# Editing a minibinder against a Myxococcota SRPBCC domain-containing protein

The target is an SRPBCC domain-containing protein from Myxococcota, possibly a single domain of a longer chain. The site considered here spans parts of its helices, strands and loops.

Target sequence: MLPQVPHTTHAHLLMGLVLAAVCACTAYDPARDRKIPRPPKVVEWSHEASIPAPPEAVWAVLVDFDHYADWNPWIVSASGPAELGARVDIEVVLDGESRSMWHRITAVDAPGRLCWRDGGPTTAFATGLRCRELVDDGAGGTRFRVVLTVGGSARRTVETRYGGQLQASMEAETEALAAEVLRRATD

The binder has 63 residues, arranged as two helices joined by a long acidic loop.

Starting sequence: SGGYTPDDLDFLRLVRAAFRRRLAIAAGEVDGDDDDPANDPDQDPADTREYLARVERILEENR

Co-folded model of the target and the binder:
Amino acid sequence: MLPQVPHTTHAHLLMGLVLAAVCACTAYDPARDRKIPRPPKVVEWSHEASIPAPPEAVWAVLVDFDHYADWNPWIVSASGPAELGARVDIEVVLDGESRSMWHRITAVDAPGRLCWRDGGPTTAFATGLRCRELVDDGAGGTRFRVVLTVGGSARRTVETRYGGQLQASMEAETEALAAEVLRRATD
Amino acid sequence: SGGYTPDDLDFLRLVRAAFRRRLAIAAGEVDGDDDDPANDPDQDPADTREYLARVERILEENR
Repeated sequence: MLPQVPHTTHAHLLMGLVLAAVCACTAYDPARDRKIPRPPKVVEWSHEASIPAPPEAVWAVLVDFDHYADWNPWIVSASGPAELGARVDIEVVLDGESRSMWHRITAVDAPGRLCWRDGGPTTAFATGLRCRELVDDGAGGTRFRVVLTVGGSARRTVETRYGGQLQASMEAETEALAAEVLRRATD
Repeated sequence: SGGYTPDDLDFLRLVRAAFRRRLAIAAGEVDGDDDDPANDPDQDPADTREYLARVERILEENR
């Protein structure tokens, strides 16, 4: 599984262990200094977009996991039911390498909210929760918002090493979603 | 072809500590907070043990 690791594949081979990264390099304990509210346990990324289609049309694409590979810029397969508590299995390509991942659906409120969290052993140190929210904009379109949070002991390391890549992939996925919604509308 | 950098090994030590903590929580030896990602009831401890063994081998081979 990890027999010999070339330089250029350290991040790649660890990606299945990992959207988590390097060391948690600081021992600073803000709770000791504040004596009041606990510090945030997550780091966060978000993106918003307007999609010129009603929420129901956007929703139909979002929950159609079997066809994610047709439009998603980095998911090459996905499967599973869009049901609360269900497991969704995905295969992604990151930096030219294929990785299998799975997620647990934590919210399904059609047509307005879909959340899933990371599964698997890497959640021991970094757990992503990704939520998509769809709000009717009152003009026949949708305000789409996606939020990723990462909790766990390695959350700051994930932010430092992968935060830009995570933001960029979120923006690219959102653009691809909007395009697929519009493509289906003309079919 | 490369080996592990010092930063890579530091990361793997963090990962080792996190896997050990998850197994201790699963065994009831340590209490996990409700909002602690290491306290994941869906995680199969056998998977965690397998990954921990891989990480421990890497760290031992790169002392």

All structures and binding outcomes described here come from computation, and none is measured. The starting design cannot be placed on the target with confidence. It is the first running best, and each variant is built on, and compared with, the running best of the moment.

## D8L/I58M

The D8L/I58M variant is predicted to be a better binder than the running best. A credible pose now appears. Binder Leu8, in helix 1, makes no steady contact, and binder Met58, in helix 2, only grazes target His10 and Leu14. These contacts explain little, and neither edit can be credited alone. Both are carried forward.

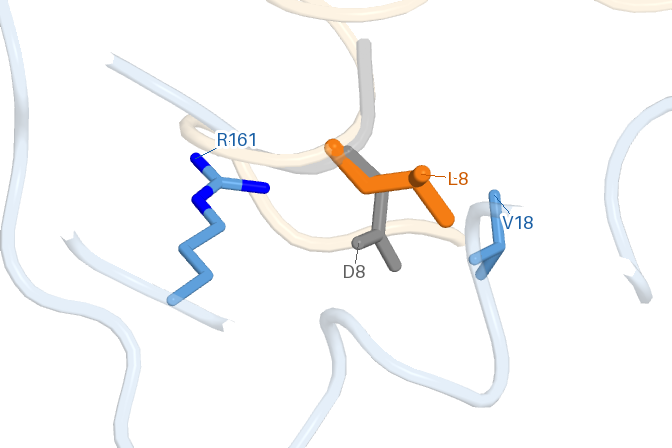
D8L near target Val18 and Arg161, with the old binder laid onto the new pose, the old side chain in gray, the new one in orange and target residues in blue. Here and below, any dashes link polar atoms that lie close in one sampled model; the text follows the consensus of the predictions, so the two can differ.

## A38T

With A38T, binding is expected to increase relative to the running best. Ala38, in the binder's loop, has no steady partner, whereas Thr38 rests against target Ala124. The pose shifts: binder Asp10 and Leu14 meet target Tyr28, and binder Asp33 forms a salt bridge with target Lys41, although binder Gln43 loses its hydrogen bond to the backbone of target Gly120. The larger threonine may give the loop a foothold that helps seat helix 1. The edit is kept.

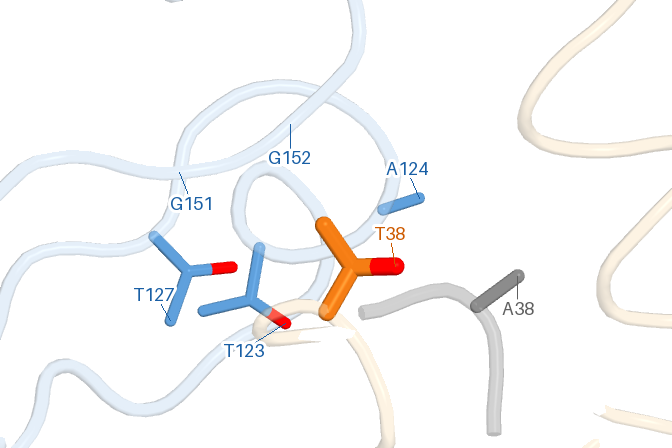
A38T with target Thr123, Ala124 and Thr127, the old binder laid onto the new pose.

## N39A

The N39A change seems to hurt predicted binding. Neither asparagine nor alanine at this loop position touches the target steadily, so direct contacts do not explain the result. The pose moves, separating binder Asp10 and Leu14 from target Tyr28, and binder Pro37 from target Val42. Asparagine often stabilizes turns and may help shape this loop. Asn39 stays.

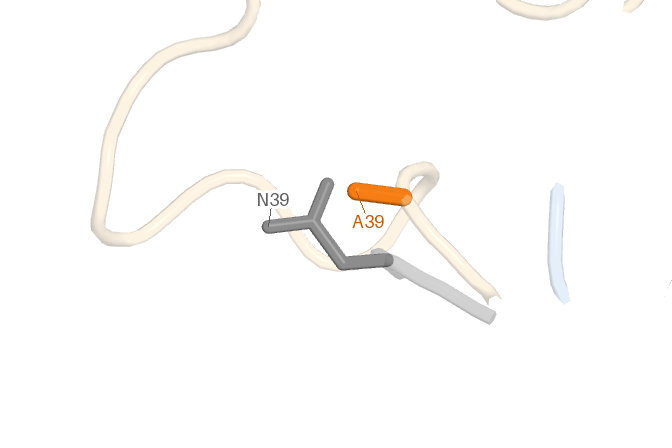
N39A, with the old binder laid onto the new pose and no target residue near enough to draw.

## V15A

The V15A variant is likely to bind the target much less avidly than the running best. Both side chains reach from helix 1 to target Phe125, but alanine offers the ring less nonpolar surface, which may loosen the fit. Binder Asp10, Asp40 and Asp42 lose their respective contacts with target Tyr28, Thr123 and Trp102, while binder Gln43 regains its bond to target Gly120. The edit is dropped.

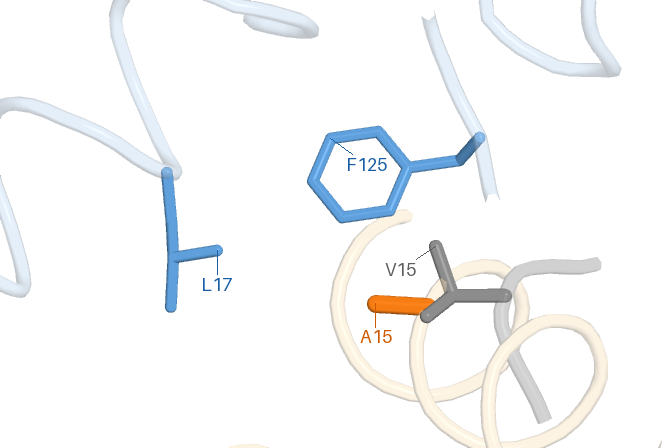
V15A with target Leu17 and Phe125.

## L14D

L14D probably impairs binding severely. Binder Leu14, in helix 1, lies against target Tyr28 and Ser153, whereas Asp14 holds no steady contact. Binder Asp10 also leaves target Tyr28, and binder Ala18 leaves target Phe125. A short, charged side chain is costly to bury and appears a poor substitute for leucine beside an aromatic ring. The edit is discarded.

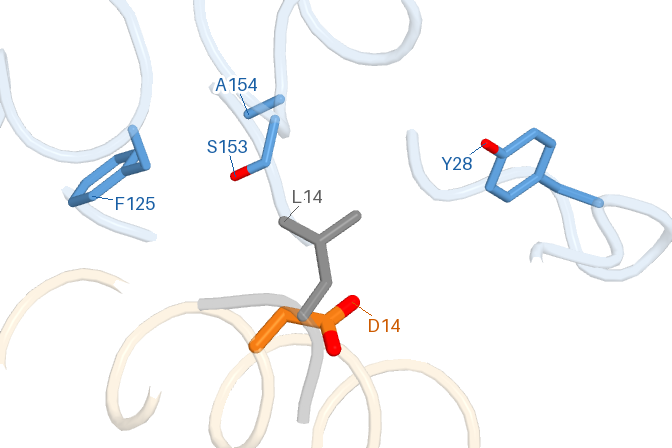
L14D with target Tyr28, Phe125, Ser153 and Ala154.

## D10M/Y51F

The D10M/Y51F variant is predicted to be a far worse binder than the running best. Before the edits, binder Asp10 in helix 1 touches target Tyr28, and binder Tyr51 in helix 2 sits on target Pro121. Afterwards no reliable pose is found. Losing the carboxylate, the hydroxyl or both could be responsible. Neither edit is kept.

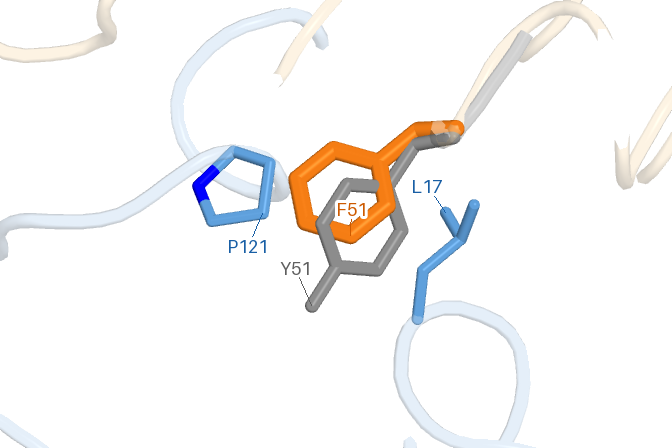
Y51F with target Leu17 and Pro121, the variant laid onto the earlier design's pose.

## D7E

With D7E, binding is expected to fall sharply relative to the running best. Binder Asp7, in helix 1, only brushes target Tyr28, and Glu7 has no lasting contact. The pose shifts, taking binder Asp10 and Leu14 off target Tyr28 and binder Pro37 off target Val42. The edit preserves the charge and adds just one methylene, so the local contacts leave the size of the effect unexplained. Asp7 is retained.

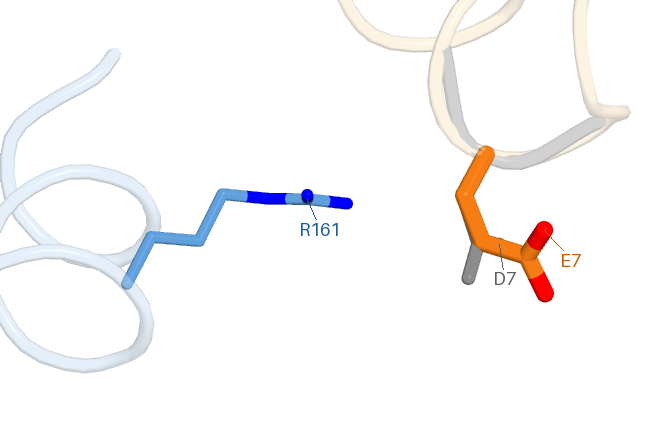
D7E with target Arg161, the old binder laid onto the new pose.

## F19Y/D42L

The F19Y/D42L change seems to hurt modelled binding. In the running best, binder Phe19 in helix 1 nestles against target Pro121, Ala124 and Phe125. Asp42 in the binder's loop touches target Trp102 and forms salt bridges with target Arg104 and Arg117.

The variant adopts a different pose. Its Tyr19 still touches target Ala124 and hydrogen bonds to target Thr123 and the Gly120 backbone. Its Leu42 lies against target Val42, Thr127, Leu129 and Thr149 through Gly151, and makes a backbone hydrogen bond with target Arg117. These new contacts may not repay the lost salt bridges and aromatic packing, though the two edits cannot be separated. Both are dropped.

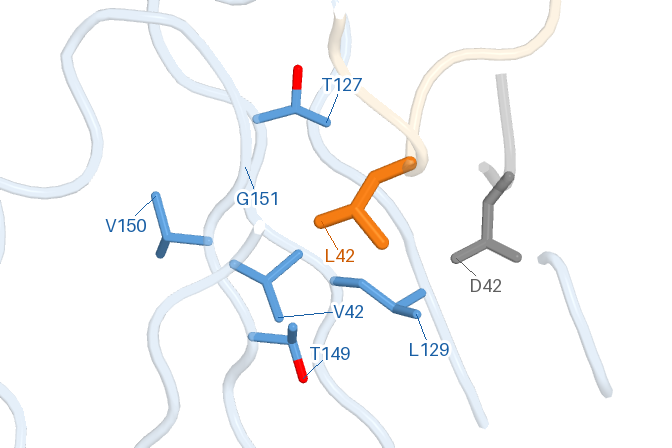
D42L with target Val42, Thr127, Leu129 and Thr149 through Gly151, the old binder laid onto the new pose.

## L12D/F19H

The L12D/F19H variant is likely to bind far less avidly than the running best. It cannot be placed confidently on the target. Binder Leu12 has no steady contact beforehand, but aspartate there could destabilize helix 1. Histidine at binder position 19 offers a more polar ring to the nonpolar patch of target Pro121, Ala124 and Phe125. Either edit could be the cause, and neither is carried forward.

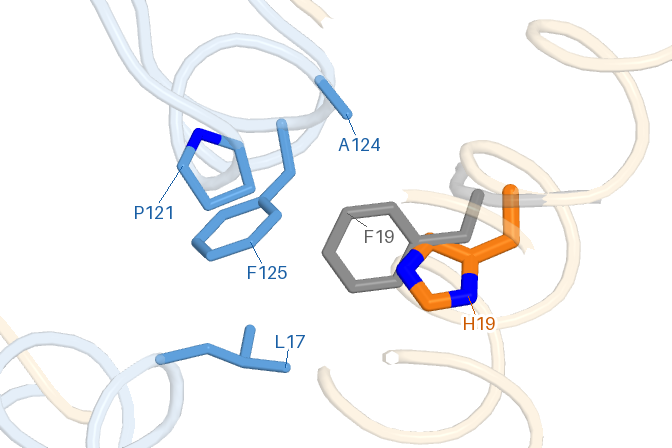
F19H with target Leu17, Pro121, Ala124 and Phe125, the variant laid onto the earlier design's pose.

## F11Y

F11Y probably impairs binding greatly. Binder Phe11, in helix 1, fits against target Tyr28, Phe125 and Ala154, whereas Tyr11 merely skims Phe125. In the shifted pose, binder Asp10 and Leu14 leave target Tyr28, and binder Asp33 loses its salt bridge to target Lys41. The added hydroxyl may find neither room nor a hydrogen-bond partner in this spot. Phe11 stays.

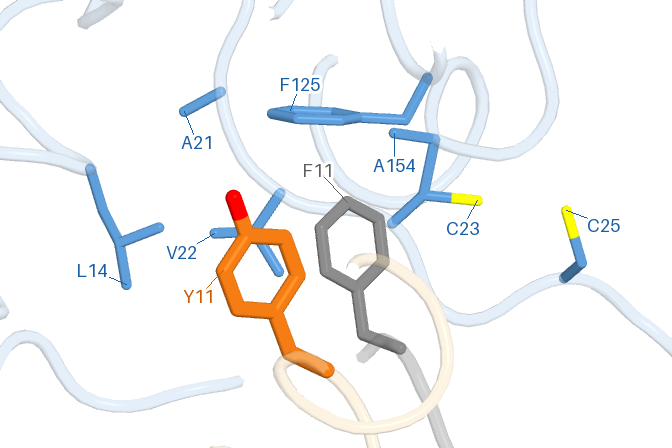
F11Y with target residues including Ala21, Cys25, Phe125 and Ala154.

## L8F/D35I

The L8F/D35I variant is predicted to be a worse binder than the running best. Binder Leu8 has no steady partner, while Phe8 meets target Pro121 and Thr122 in a different pose. In the binder's loop, Asp35 lies against target Lys41 and forms a salt bridge with it, but Ile35 makes no lasting contact. The new ring may favor a poorer placement, or the lost charge pair may matter. Both edits are set aside.

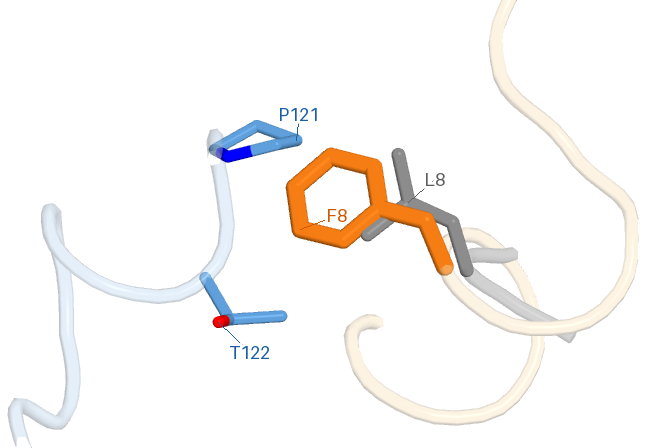
L8F with target Pro121 and Thr122, the old binder laid onto the new pose.

## F19W

With F19W, binding is expected to decrease steeply relative to the running best. Binder Phe19 fits against target Pro121, Ala124 and Phe125, but with tryptophan no dependable pose emerges. The larger indole may be too bulky to sit against this target helix. The edit is dropped.

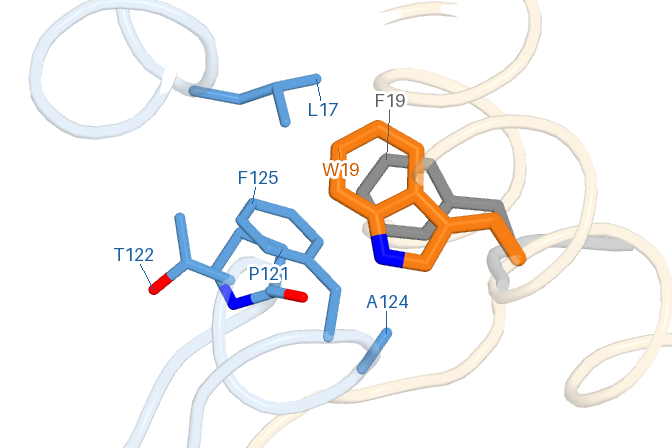
F19W with target Pro121, Ala124 and Phe125, the variant laid onto the earlier design's pose.

## L14M/V15M

The L14M/V15M change seems to help predicted binding. Binder Met14 keeps leucine's contacts with target Tyr28 and Ser153 and adds Phe125, which binder Met15 touches just as valine does. Binder Asp7 now reaches target Cys25, and binder Asp42 rests against target Arg104.

There are costs: binder Phe11 leaves target Phe125, binder Asp35 loses its salt bridge to target Lys41, and binder Asp40 loses its hydrogen bond to target Thr123. Binder Arg22 also nears the like charge of target Arg117. Long, flexible methionines may mold to the aromatic surface well enough to compensate, although neither is tested alone. Both are carried forward.

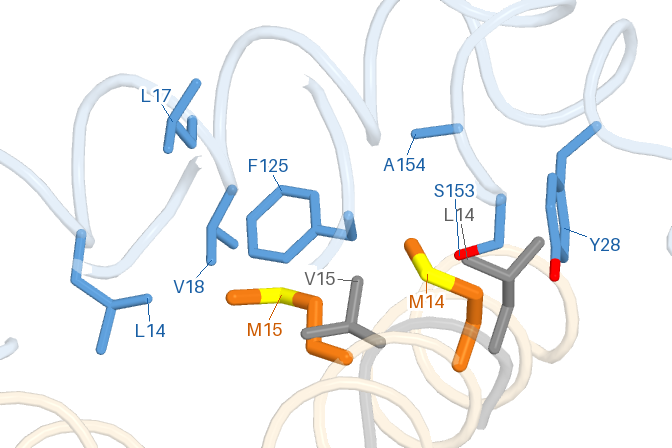
L14M/V15M with target residues including Tyr28, Phe125 and Ser153.

## L8D/A17R

The L8D/A17R variant is likely to bind much less avidly than the running best. Binder Leu8 by now touches target Val22, a contact that Asp8 lacks. Binder position 17, also in helix 1, has no steady partner as alanine or arginine. The pose shifts, and binder Asp40 and Asp42 regain target Thr123 and Trp102, respectively. However, binder Asp10 and Met14 leave target Tyr28, and binder Phe11 leaves target Ala21. A charge beside nonpolar target residues may dislodge helix 1, but the arginine could also contribute. Neither edit is kept.

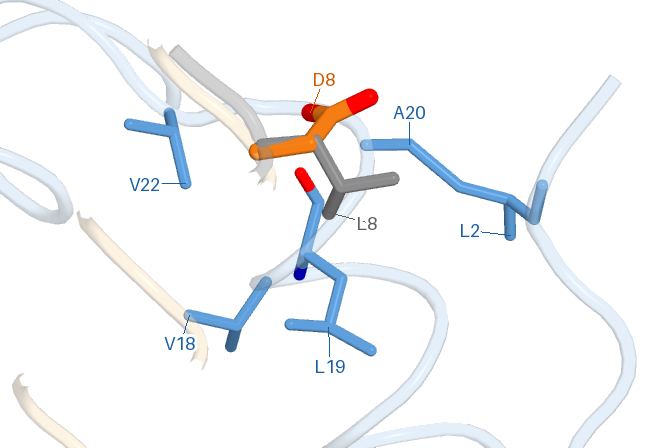
L8D with target residues including Val18, Leu19 and Val22.

## Q43E

Q43E probably impairs binding by a wide margin. Gln43, in the binder's loop, has no steady contact in the running best, and Glu43 only grazes target Thr123. As the pose shifts, binder Phe11 trades target Ala21 for Phe125, and binder Asp7 and Asp10 lose target Cys25 and Tyr28, respectively. Local contacts explain little, though another negative charge may distort an already acidic loop. Gln43 is retained.

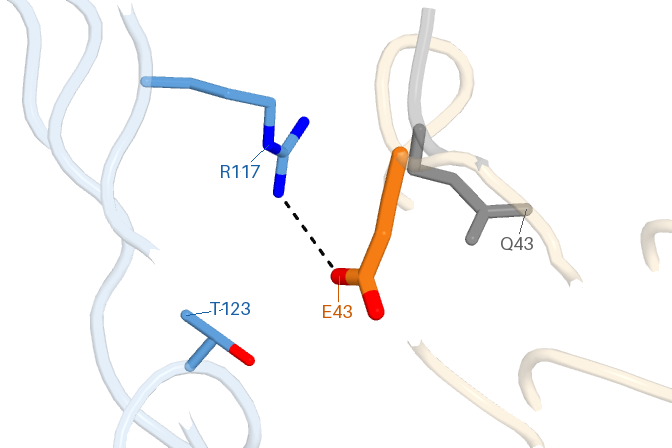
Q43E with target Arg117 and Thr123, the old binder laid onto the new pose.

## F19L

The F19L variant is predicted to be a better binder than the running best. Binder Leu19 gives up phenylalanine's contact with target Pro121 but keeps Ala124 and Phe125. Binder Phe11 gains target Thr157, binder Met14 trades target Phe125 for Ala154, and binder Asp35 recovers its salt bridge to target Lys41. Binder Asp42 and Arg54 no longer rest against target Arg104 and Leu14, respectively. A smaller nonpolar side chain may let helix 1 settle more comfortably, consistent with the poorer variants carrying tyrosine, histidine or tryptophan here. The edit is kept.

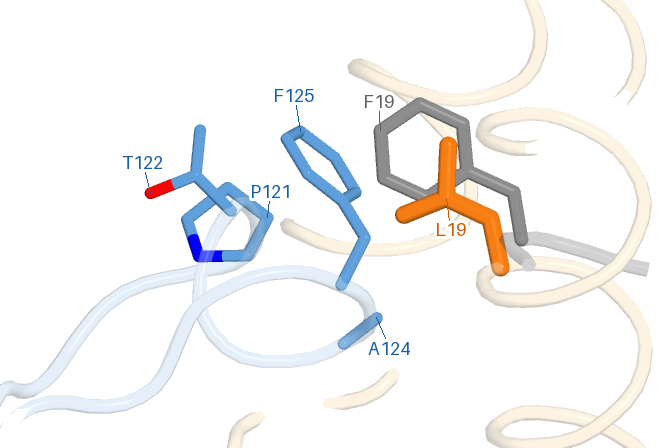
F19L with target Pro121, Thr122, Ala124 and Phe125.

## The resulting design

The overall best design carries D8L/L14M/V15M/F19L/A38T/I58M. It has a confidently modelled interface and is predicted to bind far better than the starting design.

Final sequence: SGGYTPDLLDFLRMMRAALRRRLAIAAGEVDGDDDDPTNDPDQDPADTREYLARVERMLEENR

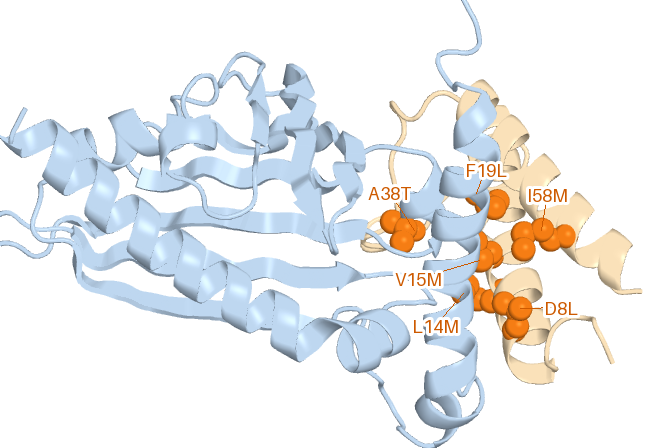
The whole final complex, with the target in pale blue, the binder in pale orange and side chains that differ from the start as orange spheres.

## What this target wants from a binder

The predictions favor a nonpolar face on helix 1. Binder Phe11 and Met14 cover target Tyr28 and Ala154, while binder Met15, Ala18 and Leu19 gather around target Phe125. The preferred set is phenylalanine at 11, sizeable flexible side chains at 14 and 15, and leucine rather than a ring at 19. Binder Asp10 also touches target Tyr28, a contact lost in many poorer variants, and binder Arg22 hydrogen bonds to target Thr123.

In the loop, the predictions favor acids opposite basic residues: binder Asp33 and Asp35 pair with target Lys41, and binder Asp40 with target Arg104 and Arg117. They also favor binder Thr38 against target Ala124, and the neutral amides of binder Asn39 and Gln43, whose residues make hydrogen bonds involving backbone atoms with target Arg117 and Gly120. On helix 2, binder Tyr51 spans target Leu13, Pro121, Thr122 and Phe125, and binder Met58 meets target Leu17, though neither is tested alone.

The predictions disfavor a hydroxyl at binder position 11, an acid at 14, a smaller side chain at 15 and a bulkier ring at 19. Mild-looking edits such as D7E, N39A and Q43E also call for caution, since residues with little direct contact can still move the whole modelled pose.